# Fitting a nanobody to an Mrr domain protein

A proline in a loop of the target rests against two aromatic side chains from a nanobody's framework. The target is a bacterial protein containing a type IV restriction endonuclease Mrr domain, and the site runs from that loop across neighbouring strands to a pair of helices.

Target sequence: MKASALDLMTLLGDSDFEILVDLVFTTSGWRRVGVVGKTQKTLDLDLILPSTGERAFVQVKAKTTSKDLAEYVAKIWDGPYDRMFYVFHSGEAETDDPRVIVIGSEQLADLVMEAGLVSWLIRKVS

Starting nanobody: DVQLQESGGGLVQAGGSLRLSCAASGSIFSFLVMGWWRQAPGKEREFVARIDSNGRKFLADSVKGRFTISIDSAENTLALQMNRLKPEDTAVYYCFAESLLSYWGQGTQVTVSS

Predicted structure:
Amino acid sequence: MKASALDLMTLLGDSDFEILVDLVFTTSGWRRVGVVGKTQKTLDLDLILPSTGERAFVQVKAKTTSKDLAEYVAKIWDGPYDRMFYVFHSGEAETDDPRVIVIGSEQLADLVMEAGLVSWLIRKVS
Amino acid sequence: DVQLQESGGGLVQAGGSLRLSCAASGSIFSFLVMGWWRQAPGKEREFVARIDSNGRKFLADSVKGRFTISIDSAENTLALQMNRLKPEDTAVYYCFAESLLSYWGQGTQVTVSS
């Protein structure tokens, strides 16, 4: 199941990948406050967790490097955010910022399965 | 739901060592990040160390070279080995775990006497 989810996620168009990530977060209880930015390659989300009031910035990219992540981390802590999620399905990224959670392809596949989204994923790429 | 329980705190002389453990109610491999924060009286909570699901470790500059973070998969615990302790390490140490949600333990007191 996980190996298949990994392969299927690479077949998604960028818009459908962004929808998948949004569904993963909303299934966990996060609510969208708004979209902070969107390009052909990225989606920037402003989320709140109603149970705690915690605010999060989520950046969604298809492909990344650690240099890409470092550029964003420097900027987001001027805003109202308690934490950042950095989500991608290709490449690698790491950071020493303790408030940043990196979700690469392996971690995202696990979250997709836990959210019950594998059937959605299969339908999107079929 | 998720419960985290710290143990291993106590009183130790400066230069000594202490090992903290954190047990989770579920598999520790289900989290994206686990780690430790600490809070001394009258101060803000301070990051100490974390380990991610890929085994990548990050420690605060104030503890690098003295503290080591690890996962004991057999015991299903997160550990913090604290060596060459200083009085400024005195704090309540909190275990934390994160997936899309964050979870915190109740804390364990570490006191380093001079």
């Amino acid at each position: 199941m996980k190996a298949s989810a990994l392969d299927l996620m690479t077949l998604l168009g960028d818009s459908d990948f962004e929808i998948l990530v949004d569904l993963v977060f909303t299934t966990s209880g996060w609510r969208r406050v708004g979209v902070v930015g969107k390009t052909q390659k990225t989606l920037d989300l402003d989320l709140i967790l109603p149970s705690t009031g915690e605010r999060a910035f989520v950046q969604v990219k298809a492909k990344t490097t650690s240099k890409d992540l470092a550029e964003y981390v420097a900027k987001i802590w001027d805003g109202p955010y308690d934490r950042m999620f950095y989500v991608f399905h290709s490449g690698e990224a790491e950071t020493d910022d303790p408030r940043v959670i990196v979700i690469g392809s392996e971690q995202l596949a696990d979250l997709v399965m836990e959210a019950g989204l594998v059937s959605w994923l299969i339908r999107k790429v079929s | 739901d998720v419960q985290l329980q710290e143990s291993g705190g106590g009183l130790v002389q400066a230069g000594g060592s202490l090992r903290l453990s954190c047990a989770a109610s579920g598999s520790i491999f289900s989290f994206l990040v686990m780690g430790w924060w600490r809070q001394a009286p009258g101060k803000e909570r301070e990051f100490v160390a974390r380990i991610d699901s890929n085994g990548r470790k990050f420690l605060a500059d104030s503890v690098k070279g003295r503290f080591t973070i690890s996962i004991d998969s057999a015991e299903n615990t997160l550990a913090l080995q604290m060596n060459r302790l200083k009085p400024e390490d005195t704090a309540v140490y909190y275990c934390f775990a994160e997936s899309l949600l964050s979870y915190w333990g109740q804390g364990t007191q570490v006191t380093v006497s001079s």

Numbering is sequential along each chain, with no antibody scheme applied. All structures here are computed, and every outcome comes from comparing modelled interfaces rather than from measurement.

At the start, the binder's Trp37 and Phe47 flank that proline, target Pro98. CDR1 lies against the target's Ile101, Ile103 and Gln107, CDR2 reaches the acidic loop and Gln107, and CDR3 extends from the strands to the helices. Each step makes one edit to the best design so far and is compared with that design.

## Step 1: Glu98Leu

Once Glu98Leu is in the sequence, predicted affinity is lower. The CDR3 glutamate lies against target Ile101, and leucine keeps that contact while also touching target Arg83. Leucine cannot hydrogen bond through its side chain, which may make it a poor neighbour for an arginine. Glu98 stays.

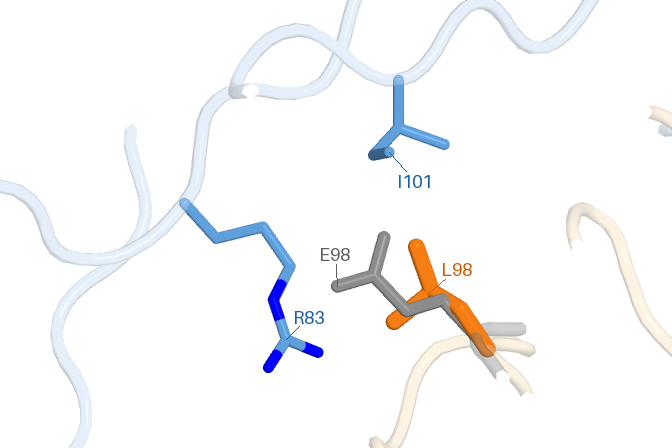
Glu98Leu beside target Arg83 and Ile101, with the old side chain in gray, the new one in orange and target residues in blue. Only one of the repeated predictions is pictured each time, with dashes for its possible hydrogen bonds; a bond that most other predictions lack is treated as absent in the text.

## Step 2: Ser99Tyr

The modelled effect of Ser99Tyr on binding is negative. This CDR3 serine only grazes target Phe85, whereas tyrosine reaches Leu111 and hydrogen bonds to Glu114. Binder Arg50 also gains a backbone bond, but binder Leu100 loses contact with Phe85. The large ring may unsettle its neighbour, and the edit is dropped.

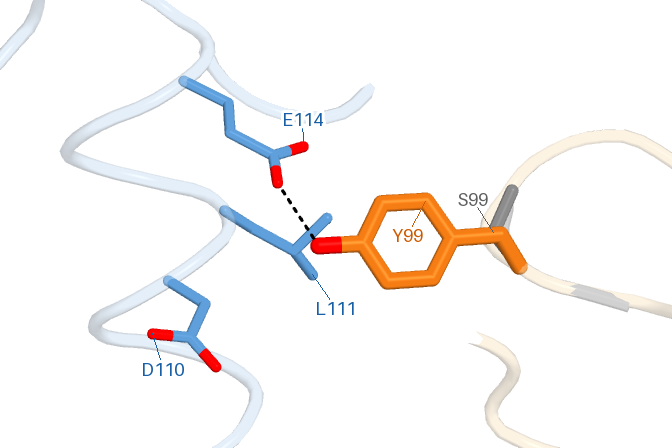
Ser99Tyr with target Asp110, Leu111 and Glu114.

## Step 3: Leu32Asn

Binding after Leu32Asn is predicted to be weaker. In CDR1, leucine covers the target's Ile101, Ile103 and Gln107. Asparagine no longer reaches Ile103, and binder Asn54 loses its hydrogen bond to Gln107. A polar amide probably suits two isoleucines less well than a hydrocarbon does, so Leu32 remains.

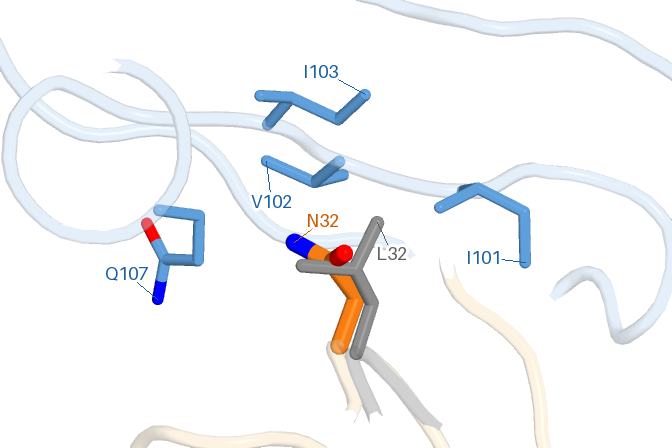
Leu32Asn with target Ile101, Val102, Ile103 and Gln107.

## Step 4: Leu100Arg

If the binder is given Leu100Arg, it is expected to bind the target far worse. This CDR3 leucine nestles among the target's Val24, Phe25, Ser28, Phe85 and Leu111, while its backbone hydrogen bonds to Trp30. With arginine, the complex cannot be modelled reliably, so the new contacts are unknown. Burying a charge in this mostly hydrophobic pocket is the likely cost. Leucine stays.

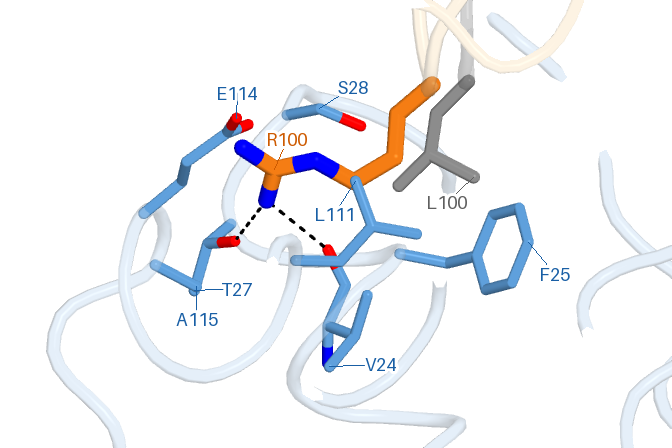
Leu100Arg with target Val24, Phe25, Thr27, Ser28, Leu111, Glu114 and Ala115.

## Step 5: Val33Trp

For Val33Trp, the prediction is that binding worsens. The CDR1 valine just brushes target Ile101. Tryptophan makes fuller contact, and binder Arg50 gains a bond to the backbone of target Pro98. However, binder Leu32 loses Ile101 and Asn54 loses its bond to Gln107. The indole seems to displace existing contacts, and it is not kept.

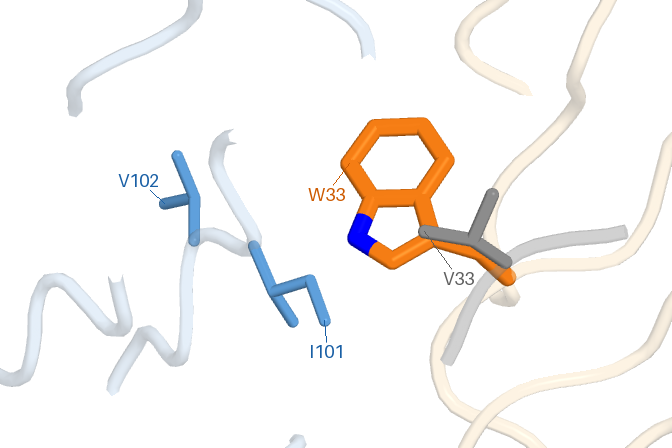
Val33Trp with target Ile101 and Val102.

## Step 6: Phe58Ser

I'd call Phe58Ser a predicted winner for binding the target. The CDR2 phenylalanine leans on target Asp96, while serine only skims Thr95 and Asp96, and binder Arg50 gives up its bond to the Thr95 backbone. These contacts do not explain the gain, though a small polar group may sit more comfortably beside a carboxylate. This becomes the best design so far.

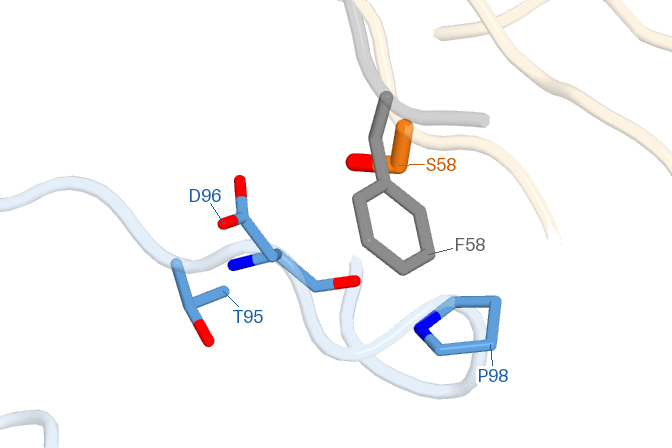
Phe58Ser with target Thr95, Asp96 and Pro98.

## Step 7: Leu101Gln

With Leu101Gln in the sequence, computed affinity is about unchanged. Both side chains at this CDR3 position touch target Leu49. Glutamine adds a hydrogen bond to the backbone of target Ser28, and binder Ser58 gains one to target Asp96. New hydrogen bonds need not pay, since polar groups give up water to form them. Leu101 is retained.

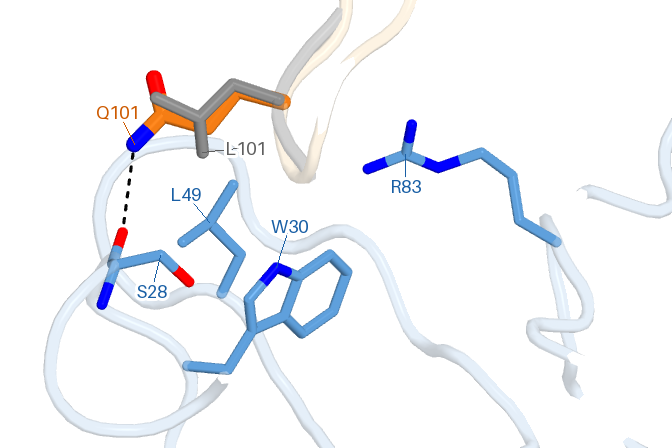
Leu101Gln with target Ser28, Trp30, Leu49 and Arg83.

## Step 8: Arg56Glu

The effect of Arg56Glu on predicted binding is negative. The CDR2 arginine lies along target Glu94 and forms a salt bridge with it. Glutamate puts a like charge there instead, and repulsion from this acidic loop is the natural reading. The edit is discarded.

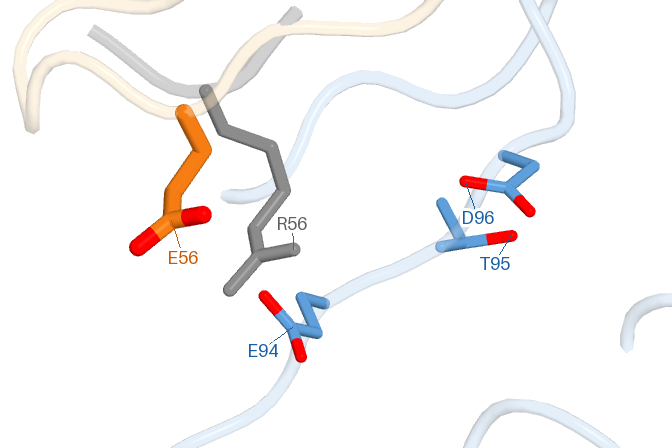
Arg56Glu with target Glu94, Thr95 and Asp96.

## Step 9: Arg56Tyr

Modelled binding after Arg56Tyr is stronger. The salt bridge disappears, but tyrosine rests against both target Glu94 and Asp96 and hydrogen bonds to Asp96, as binder Ser58 now does too. A positive charge is apparently dispensable here when a neutral side chain can cover the loop and donate a hydrogen bond. Tyr56 joins Ser58 in the best design so far.

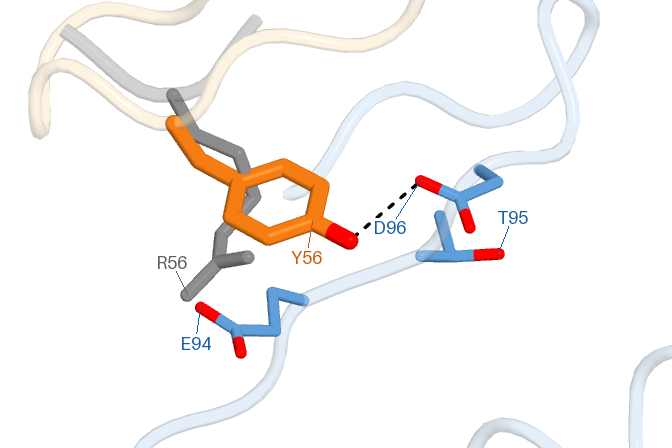
Arg56Tyr with target Glu94, Thr95 and Asp96.

## Step 10: Ser102Phe

Given Ser102Phe, the binder is predicted to bind the target worse. The CDR3 serine hydrogen bonds to target Arg83, whereas phenylalanine merely lies against it. Aromatic rings can pair well with arginine, but here the hydroxyl appears more useful. Ser102 stays.

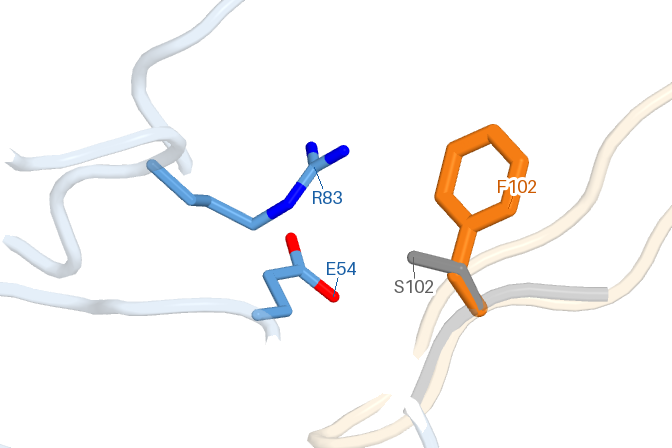
Ser102Phe with target Glu54 and Arg83.

## Step 11: Leu100Gln

The computed consequence of Leu100Gln is that binding worsens sharply. The leucine that filled the pocket around target Val24, Phe25 and Leu111 is gone, and again no trustworthy arrangement of the complex emerges. Glutamine is neutral, so charge alone cannot account for both losses at this position. The pocket probably needs a nonpolar occupant, and leucine is kept.

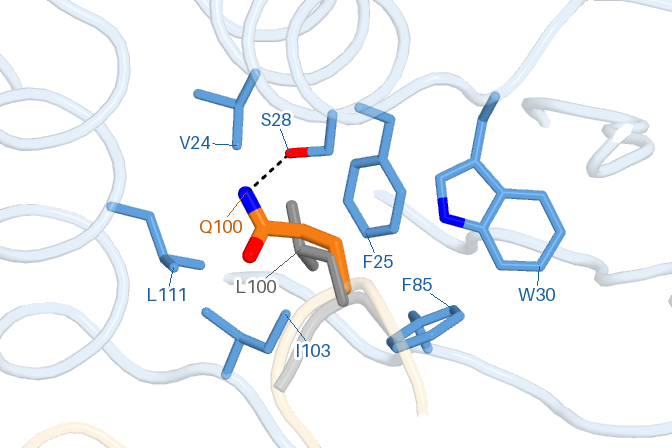
Leu100Gln with target Val24, Phe25, Ser28, Trp30, Phe85, Ile103 and Leu111.

## Step 12: Glu98Gln

On the predictions, I'd call Glu98Gln a winner for binding. By now the glutamate forms a salt bridge with target Arg83 as well as touching Ile101. Glutamine contacts both and hydrogen bonds to Arg83, although binder Arg50 loses its bond to the Asp97 backbone and Leu100 loses Phe85. The amide may preserve the polar link that leucine lacked without placing a charge against an isoleucine. Gln98 is carried forward.

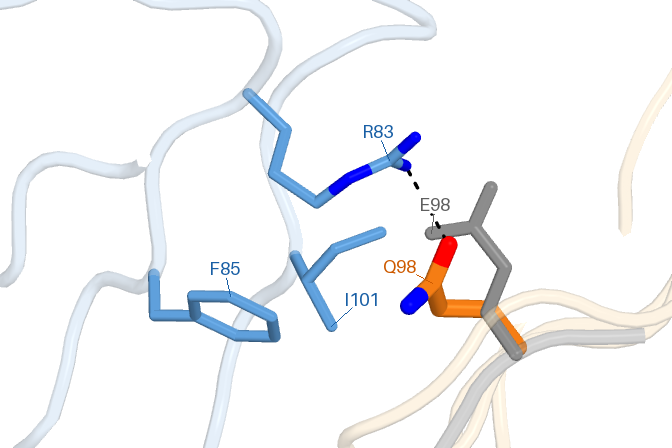
Glu98Gln with target Arg83, Phe85 and Ile101.

## Step 13: Leu101Phe

Once Leu101Phe is in place, affinity is expected to be much the same. Phenylalanine keeps the contact with target Leu49 and adds Ser28, while binder Leu100 loses touch with Val24 and Ser28. The gain and the losses may cancel. Leu101 stays.

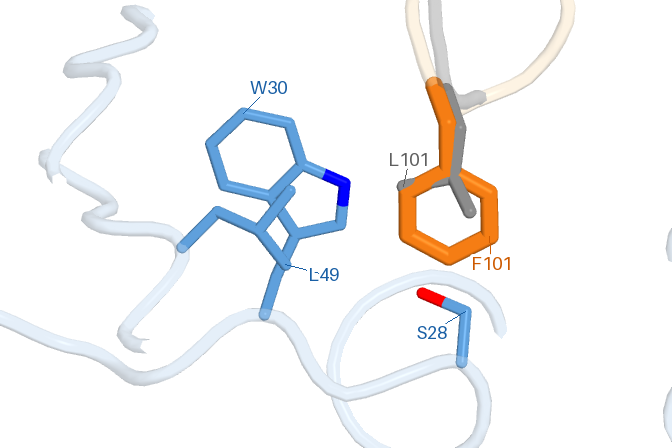
Leu101Phe with target Ser28, Trp30 and Leu49.

## Step 14: Leu32Gly

The predicted effect of Leu32Gly on binding is strongly negative. Glycine abandons the target's Ile101 and Ile103 and hardly reaches Gln107. Binder Asn54 loses its bond to Gln107, though Arg50 regains the Asp97 backbone. Removing the side chain probably leaves the hydrophobic patch uncovered and may loosen CDR1 as well. The edit is dropped.

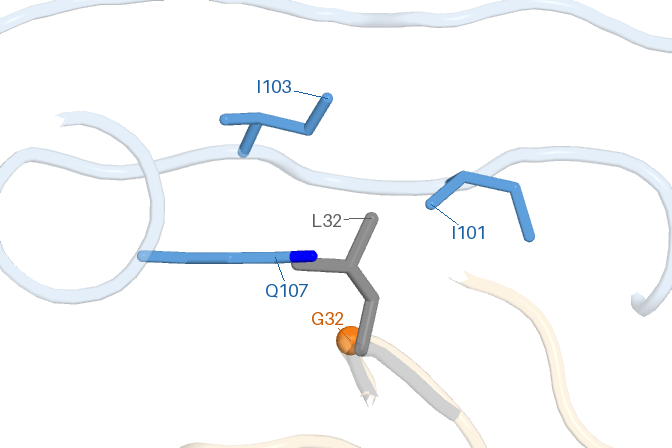
Leu32Gly with target Ile101, Ile103 and Gln107.

## Step 15: Arg50Ile

Binding after Arg50Ile is computed to be much weaker. The CDR2 arginine lies against target Pro98 and hydrogen bonds to the backbone of Pro98 and Val100. Isoleucine keeps only the contact with the proline. Exposed backbone carbonyls are good partners for a guanidinium group, and losing those bonds likely explains the drop. Arg50 remains.

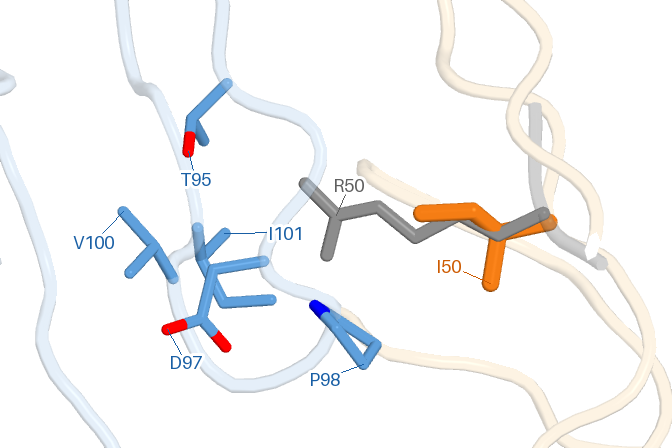
Arg50Ile with target Thr95, Asp97, Pro98, Val100 and Ile101.

## Step 16: Phe96Ser

If the binder is given Phe96Ser, it should bind about the same, by prediction. Phenylalanine at the base of CDR3 barely reaches target Arg83, and serine makes no lasting contact. The backbones of binder Ser99 and Leu100 gain bonds to Arg83 and Leu100 recovers Phe85, while Gln98 loses its close packing against Arg83. The loop seems to resettle without net benefit, and Phe96 is kept.

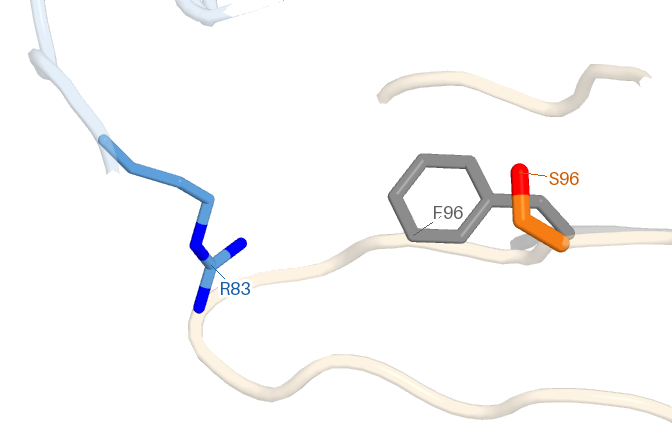
Phe96Ser with target Arg83.

## Step 17: Leu32Asn

With Leu32Asn, now tried alongside Tyr56, Ser58 and Gln98, predicted binding worsens. Of leucine's three target partners, asparagine keeps only Ile101, and binder Ser102 loses its bond to Arg83. Ile103 is left behind just as in step 3, suggesting that the preference for leucine holds in both backgrounds. Leu32 stays.

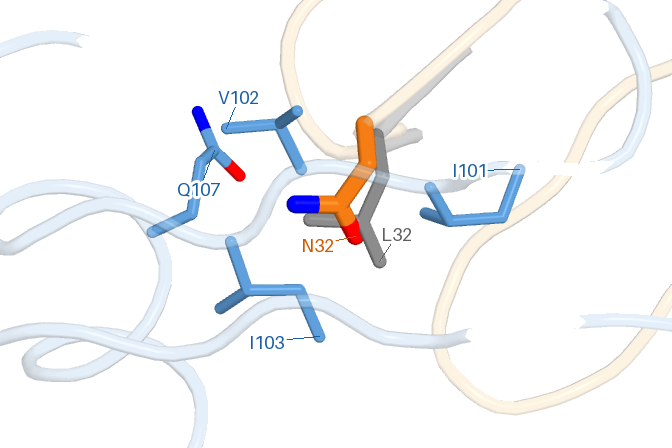
Leu32Asn with target Ile101, Val102, Ile103 and Gln107.

## Step 18: Gln98Phe

I'd call Gln98Phe a predicted loser for binding the target. Phenylalanine keeps target Ile101 but loses both the hydrogen bond and the packing with Arg83. Binder Tyr56 picks up Thr95 and Leu100 picks up Phe85, apparently without compensating. As with leucine here, a side chain with no polar group seems to leave the arginine poorly served. Gln98 is retained.

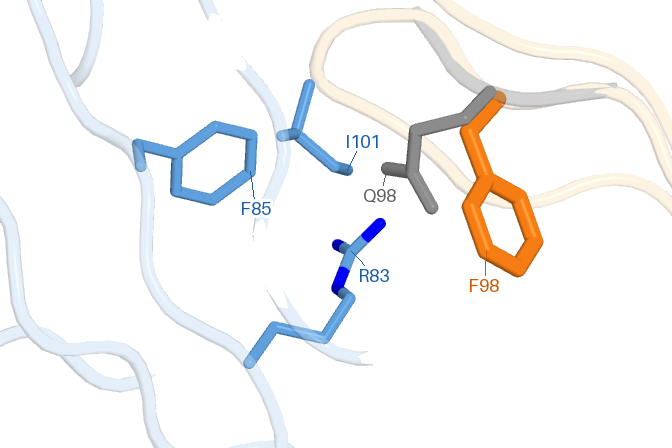
Gln98Phe with target Arg83, Phe85 and Ile101.

## Step 19: Leu101Met

Once Leu101Met is in the sequence, modelled affinity is essentially unchanged. Methionine touches target Leu49, as leucine does, and adds Ser28. Glutamine, phenylalanine and methionine all keep Leu49 and fare alike, which suggests a tolerant position. Leu101 stays.

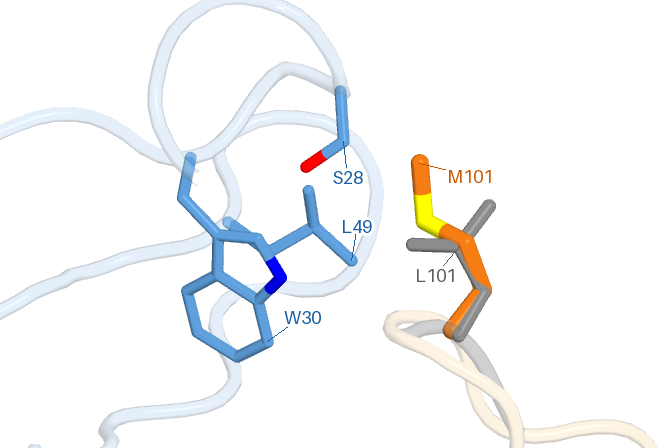
Leu101Met with target Ser28, Trp30 and Leu49.

## What this target wants

The best design overall carries Arg56Tyr + Phe58Ser + Glu98Gln. It is predicted to bind far better than the starting nanobody, and its interface is modelled with confidence.

Final nanobody: DVQLQESGGGLVQAGGSLRLSCAASGSIFSFLVMGWWRQAPGKEREFVARIDSNGYKSLADSVKGRFTISIDSAENTLALQMNRLKPEDTAVYYCFAQSLLSYWGQGTQVTVSS

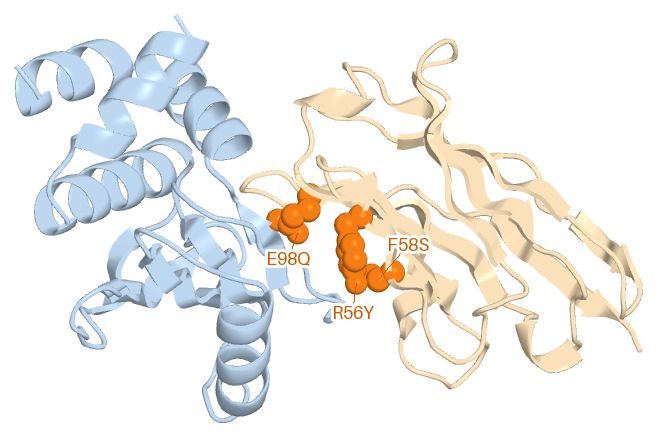
The whole final complex, with the target in pale blue, the binder in pale orange and the side chains that differ from the start as orange spheres.

The predictions favor keeping three binder anchors. Leu100 fills the hydrophobic pocket at the target's Val24, Phe25 and Leu111, Leu32 covers Ile101 and Ile103, and Arg50 holds the backbone of Pro98 and Val100. The binder's Trp37 and Phe47 against the proline, and Ser53 and Asn54 bonding to Gln107, complete the interface but were never varied.

Near the target's charges, the predictions favor neutral side chains that can hydrogen bond. The acidic loop suits tyrosine at binder position 56 with a small serine at 58, and target Arg83 suits glutamine at 98 and serine at 102. Binder position 101 accepts varied side chains, and 96 tolerates serine.

They disfavor polar residues at binder positions 32 and 100, glycine at 32, loss of the arginine at 50, an acid facing target Glu94, and nonpolar replacements at 98 or 102. Large aromatics at binder positions 33 and 99 are also best avoided, since their new contacts come with the loss of existing ones.